# Fitting a minibinder to a tetratricopeptide repeat protein

The binder covers a mostly helical surface of its target, a tetratricopeptide repeat protein. One stretch of this surface is an acidic patch, where aspartates flank a glutamine. Another runs from a polar turn past a leucine to an aromatic face of tyrosine and tryptophan.

Target sequence: MTATELSQSASIDQEPPTGLSETARTLWFARAGRWDEAHDLCQDLPDPDGAWIHAWLHREEGDLGNAAYWYDRARKPTPSRGKDLADEWLEIAETLL

The binder has 75 residues, forming two helices, a connecting loop and a C-terminal tail.

Starting design: MASGLSRRELERALRETQAIIERIFRLYERYKAAAGTSQDPQARRAWEELRRYNRIFRELLRELGVDEENYGLPI

Folding the sequences together gives this model.
């Protein structure tokens, strides 16, 4: 499943498709706005992949302090203030899937 | 909202809140490691408390006017 297909599923479907990797499933919940589920799952993903999704989740909720911690752990720069959340989600999905 | 607190009172509350968060985080990590999953009931309860204290911590930082990016927590 491509990153674009995953994003479409998360916008339309009520539950993630069966057979997704744990990374894809985590990204699905993140894209769907199911923050608690995505946060729970990303904690069990190996670094640095889990850390990048974790950082994105905190940026989405507006916790810039905790976002910065997880971007550093992901070895990614904290995005500029104008970086669109959906654009970064797609970067993460294209990179990790 | 902690409106009405002096700067010294806010700084004390921030330190106390951070200390509480650090203690609960160590418990969360131990419960998670022992169970092999973050879904363990004790790990879940500790996590819920961490979320509550993180919200208090962020409100204190905002009220103090400091740069939140310098106060990241591993939660």
């Amino acid at each position: 499943m491509t990153a674009t297909e995953l994003s479409q599923s998360a916008s339309i479907d009520q539950e993630p498709p069966t057979g997704l990797s744990e990374t894809a499933r985590t990204l699905w919940f993140a894209r769907a706005g199911r923050w608690d589920e995505a946060h729970d799952l990303c904690q069990d993903l190996p670094d640095p992949d889990g850390a990048w999704i974790h950082a994105w989740l905190h940026r989405e909720e507006g916790d810039l302090g905790n976002a910065a911690y997880w971007y550093d752990r992901a070895r990614k720069p904290t995005p500029s203030r104008g970086k669109d959340l959906a654009d970064e989600w797609l970067e993460i999905a294209e990179t990790l899937l | 909202m902690a409106s009405g607190l002096s700067r010294r009172e806010l700084e004390r509350a921030l330190r106390e809140t951070q200390a509480i968060i650090e203690r609960i985080f160590r418990l969360y990590e131990r419960y998670k490691a022992a169970a092999g999953t973050s879904q363990d009931p004790q790990a879940r309860r500790a996590w819920e408390e961490l979320r509550r204290y993180n919200r208090i911590f962020r409100e204190l930082l905002r009220e103090l006017g400091v740069d939140e990016e310098n106060y990241g927590l591993p939660i």

All structures and binding effects here come from computation, not measurement. Each variant is made from the best design so far, the incumbent, and compared with it.

## The acidic patch and the leucine edge

Q39W/L73P alters both loop and tail. Binder Q39 only grazes target D40, while the backbone of binder L73 hydrogen-bonds to target N66. For this variant, binding probably deteriorates sharply. No reliable bound structure emerges, so contacts cannot tell us which replacement is responsible.

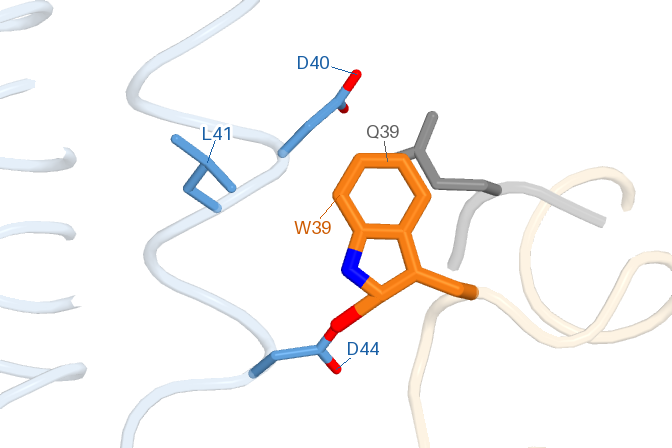
Q39W beside target D40, L41 and D44, with the old side chain gray, the new one orange and target residues blue. These views use one predicted model apiece and draw its polar contacts as dashes; a bond that most other predictions lack is treated as absent in the text.

W47Q replaces a helix 2 tryptophan that rests against target H39. With this replacement, the binder is predicted to bind more tightly. The glutamine hydrogen-bonds to target Q43, and binder K32, T37 and S38 gain hydrogen bonds to target Q43, D44 and D40, respectively. A smaller, polar side chain may let the whole region settle against the acidic patch. W47Q is carried forward.

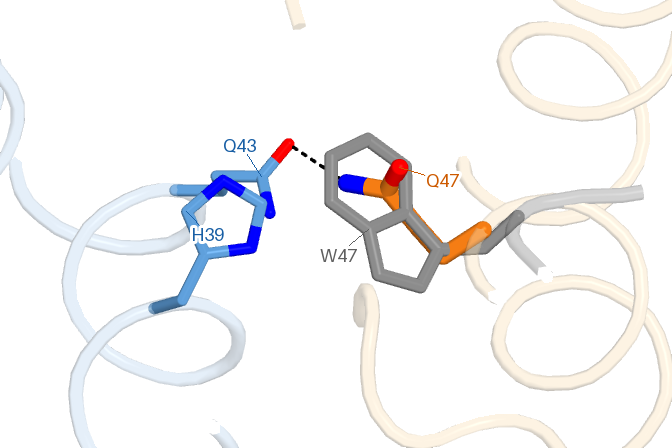
W47Q with target H39 and Q43.

E69A shortens a tail glutamate that lies against target L64 and forms a salt bridge with target R81. Its predicted affinity is far lower than the incumbent's. Alanine scarcely reaches either partner, which suggests that this position needs a longer side chain.

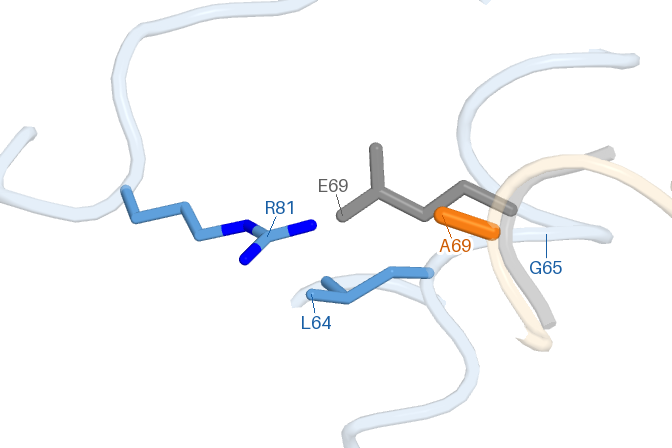
E69A with target L64, G65 and R81.

K32N/S38L changes two hydrogen-bonding residues: binder K32 reaches the backbone of target Q43, and binder S38 engages target D40 and D44. We'd expect binding much weaker than the incumbent's. The variant cannot be placed with confidence. Leucine lacks serine's hydroxyl and asparagine lacks lysine's reach, so either could be at fault.

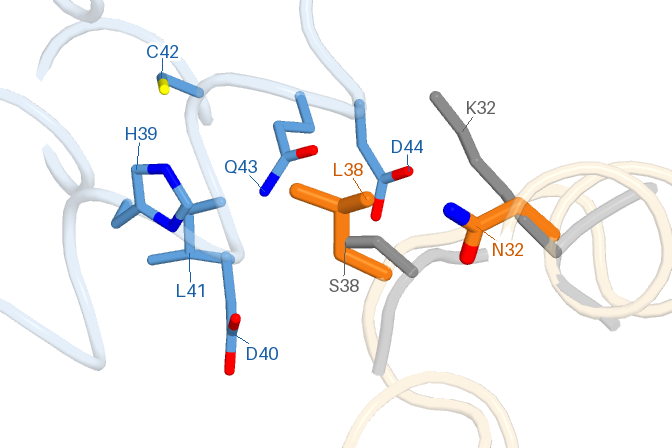
K32N/S38L laid onto the earlier design's pose, near target D40, Q43 and D44.

## Helix 2 and the tail

In N54T/P74V, the original asparagine hydrogen-bonds to target D63 and N66, and the proline sits against target Y69. The computed verdict is strongly detrimental. Without a dependable complex to inspect, the cause stays open.

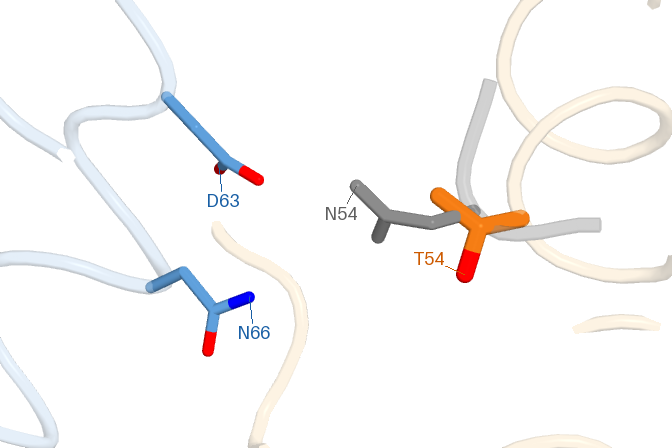
N54T with target D63 and N66.

R51L/L73F/I75T removes an arginine that leans on target W35 and pairs with target E61. In the tail, L73 bonds through its backbone to target N66, and I75 likewise to target H54, H58 and W70. Binding is predicted to deteriorate greatly. The bound arrangement is uncertain, and the effects of the replacements cannot be separated.

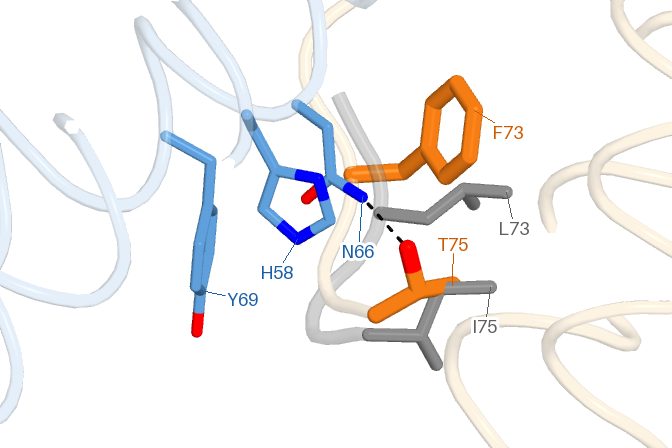
L73F and I75T with target H58, N66 and Y69.

R44K/E69M changes two salt-bridging residues: binder R44 pairs with target D40, and binder E69 pairs with target R81 while touching target L64. Once both replacements are made, the modelled binder holds the target more tightly. The lysine only brushes target D40, but the methionine nestles against target L64 and A68. A long, nonpolar side chain plausibly suits this spot, consistent with alanine's poor showing, though neither replacement is tested alone. Both join W47Q in the incumbent.

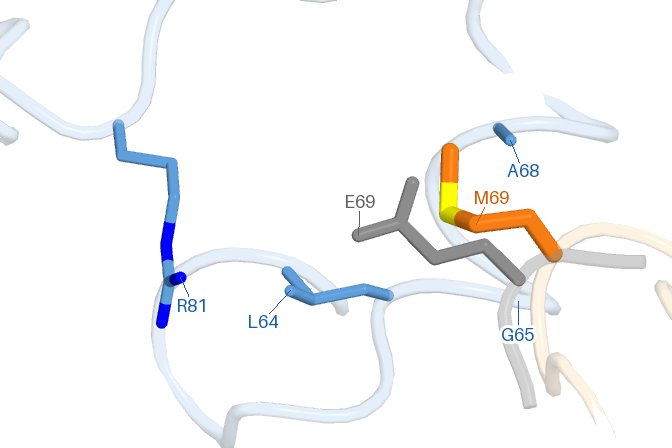
E69M with target L64, G65, A68 and R81.

## Around target Q43 and Y69

Y28F/K32R alters two helix 1 residues that hydrogen-bond to target Q43, the lysine to its backbone. Computed affinity seems about the same as the incumbent's. Both new side chains make only glancing contact, so these particular hydrogen bonds appear dispensable. The incumbent stays.

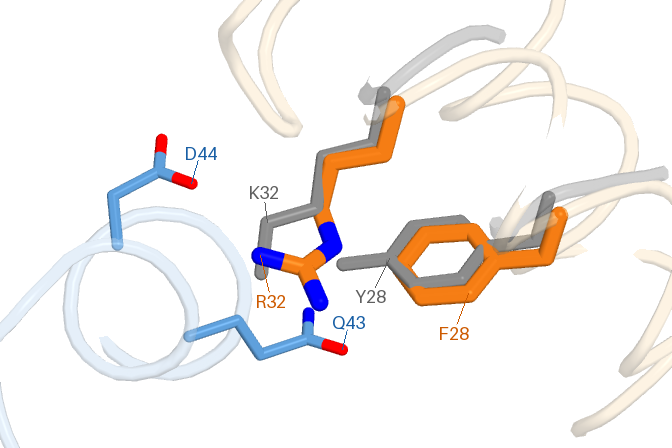
Y28F/K32R with target Q43 and D44.

G72P replaces a tail glycine that lightly touches target G65, N66 and Y69. We'd expect far weaker binding than the incumbent's. Proline meets target Y69, and binder F25 and E68 gain contact with target W70 and L64, respectively, but binder L73 loses its backbone bond to target N66. Proline restricts the backbone, and in this tail the restriction may cost more than the added packing returns.

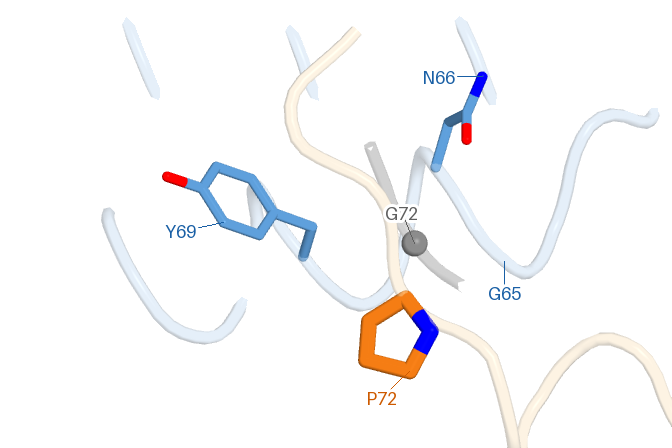
G72P with target G65, N66 and Y69.

T37I/S38L makes two loop residues hydrophobic. Both originally hydrogen-bond to target D44, and the serine also bonds to the backbone of target D40. The prediction is heavily unfavorable. Isoleucine finds no lasting partner, leucine only skims target D40, and binder Q47 loses its bond to target Q43. Gains elsewhere, including a salt bridge from binder K32 to target D44, do not compensate. The acidic patch probably prefers small hydrogen-bond donors here.

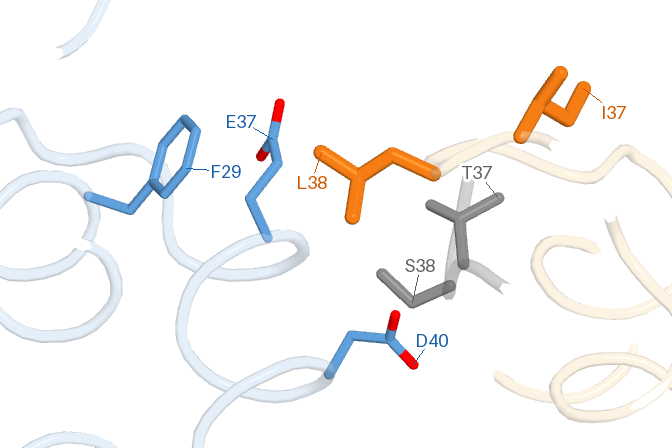
T37I/S38L with target F29, E37 and D40, the old binder laid onto the new pose.

In K44R/G72P/L73V, the outgoing lysine grazes target D40, the glycine grazes target G65, N66 and Y69, and the leucine's backbone bonds to target N66. Binding probably deteriorates severely. Arginine restores the salt bridge to target D40 and proline contacts target Y69, yet binder positions 54, 58 and 73 all lose hydrogen bonds to target N66. Leaving that asparagine short of partners may explain the result.

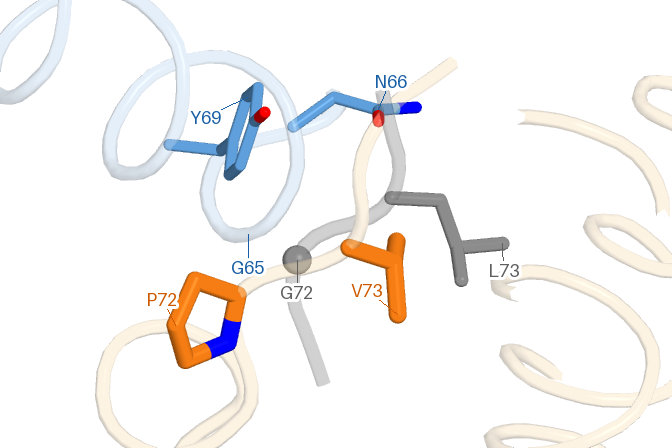
G72P and L73V with target G65, N66 and Y69.

R26A/G72P/I75G changes an arginine with no stable target contact, the same lightly touching glycine, and the terminal isoleucine, whose backbone bonds to target H54, H58 and W70. With these replacements, the binder is expected to bind more tightly. Proline now lies against target A68 and Y69, and the new terminal glycine bonds through its backbone to target N66. Binder F25 settles on target Y69 and W70, and binder K44 pairs with target D40, although a few other contacts lapse.

Since G72P alone is unfavorable, its context evidently matters. Perhaps a flexible terminus lets the tail accommodate proline while still engaging target N66, but R26A may contribute too. All three replacements enter the incumbent.

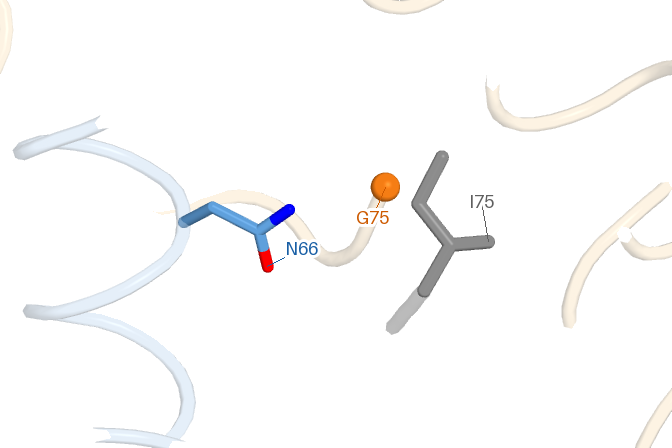
I75G with target N66.

## The aromatic face and the polar turn

F25W/L73A/P74A enlarges the phenylalanine on target Y69 and W70 and trims two tail residues: L73, whose backbone bonds to that of target G65, and P74, which rests on target Y69. Predicted affinity falls far below the incumbent's. No trustworthy placement is found, so disrupted packing around the aromatic face is only a guess.

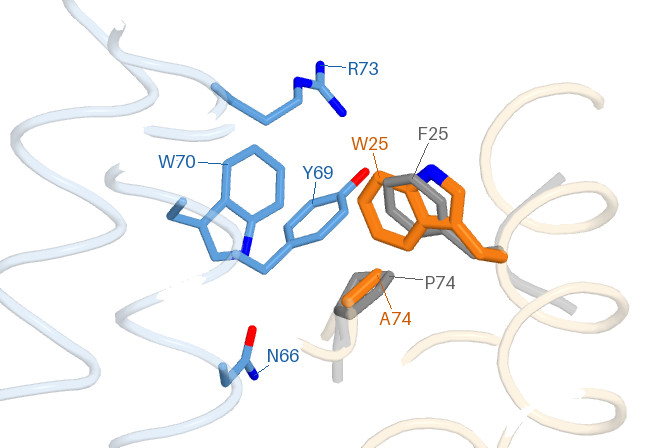
F25W and P74A with target N66, Y69, W70 and R73.

F25I/E29F/K44R replaces that same phenylalanine along with binder E29 and K44, which form salt bridges to target R73 and D40, respectively. We'd expect binding to be much weaker than the incumbent's. The new F29 lies against target W70 and R73, but isoleucine hardly reaches target Y69, both salt bridges vanish, and binder N54 loses its bond to target D63. A ring one helical turn away apparently cannot make up for these combined losses.

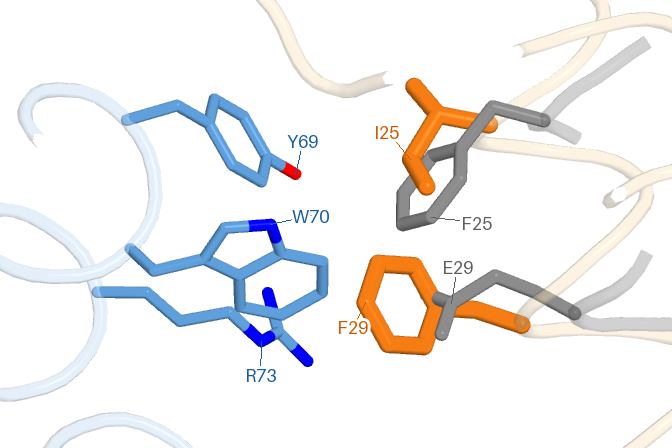
F25I and E29F with target Y69, W70 and R73.

R58I removes a helix 2 arginine that lies along target D63, forms a salt bridge with it and hydrogen-bonds to the backbone of target G62. The modelled verdict is highly detrimental. Isoleucine keeps only faint contact with target D63, and binder G75 shifts from target N66 to target H54, H58 and W70. This single replacement suggests that the turn needs arginine's reach, charge and hydrogen-bond donors.

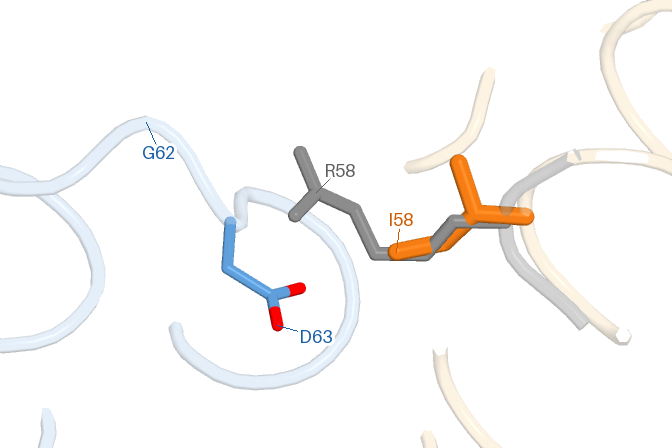
R58I with target G62 and D63.

## The binder's loops and their neighbors

In Q39M/Q47S/D67E, binder Q39 starts out brushing target D40 and D44, binder Q47 bonds to target Q43, and binder D67 pairs with target R81. Binding is predicted to deteriorate markedly. Methionine presses against target D40 and glutamate preserves the salt bridge, but serine loses the bond to target Q43, and binder N54 and M69 also shed contacts. Serine may be too short for position 47, though its effect is not isolated.

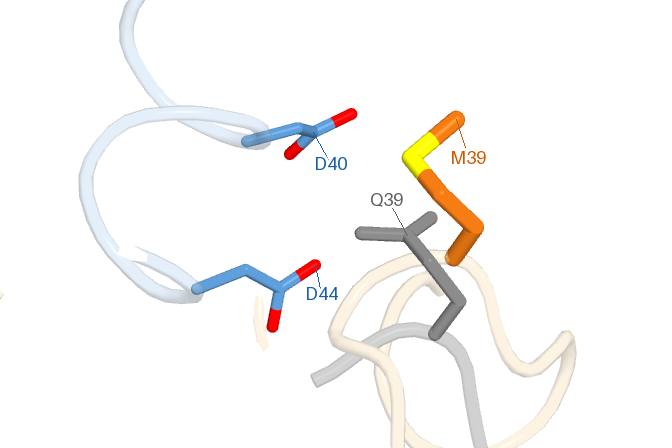
Q39M with target D40 and D44.

A2P changes an alanine near the binder's N-terminus that has no persistent target contact. With proline in place, the binder is predicted to bind about as before. Proline makes no steady contact either. Binder M69 loses contact with target T78, apparently at little cost, and the incumbent is retained.

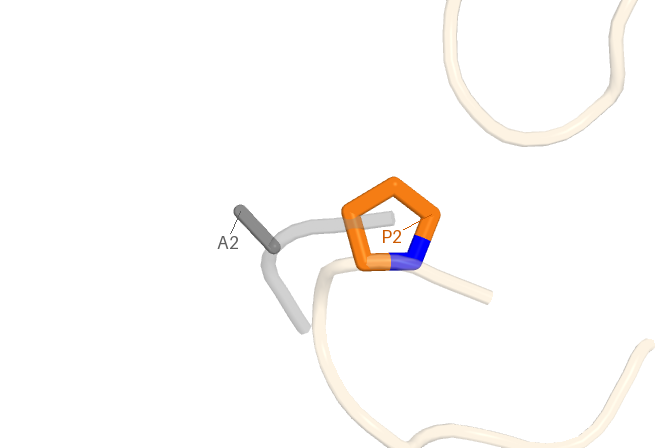
A2P, with no target residue close enough to be drawn.

## What this target wants from a binder

The best design overall is R26A/R44K/W47Q/E69M/G72P/I75G. Its interface is modelled with confidence, and its predicted binding is far better than the starting design's.

Final sequence: MASGLSRRELERALRETQAIIERIFALYERYKAAAGTSQDPQAKRAQEELRRYNRIFRELLRELGVDEMNYPLPG

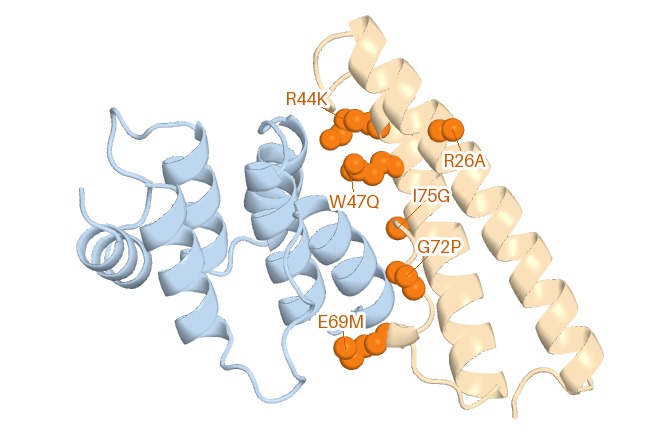
The whole final complex, with the target pale blue, the binder pale orange and side chains that differ from the start as orange spheres.

At the acidic patch, the predictions favor polar partners: small hydroxyl side chains at binder positions 37 and 38 for target D44, and glutamine at 47 for target Q43. Binder K44 complements target D40, though its separate value is untested. At the polar turn, they favor arginine at binder position 58, with binder N54 also engaging target D63.

The leucine edge and aromatic face call for nonpolar packing. The predictions favor a long side chain such as methionine at binder position 69 against target L64, phenylalanine at 25 against target Y69 and W70, and prolines at 72 and 74 around target Y69. Proline at 72 is favored only in the company of R26A/I75G, where the tail's backbone still reaches target N66.

The changes to avoid are hydrophobic replacements of the loop's hydroxyl pair or of binder R58, a very short side chain at 69, and proline at 72 on its own. Binder L73 is also best left in place: every variant that replaces it is predicted to bind far more weakly, although each carries other replacements too.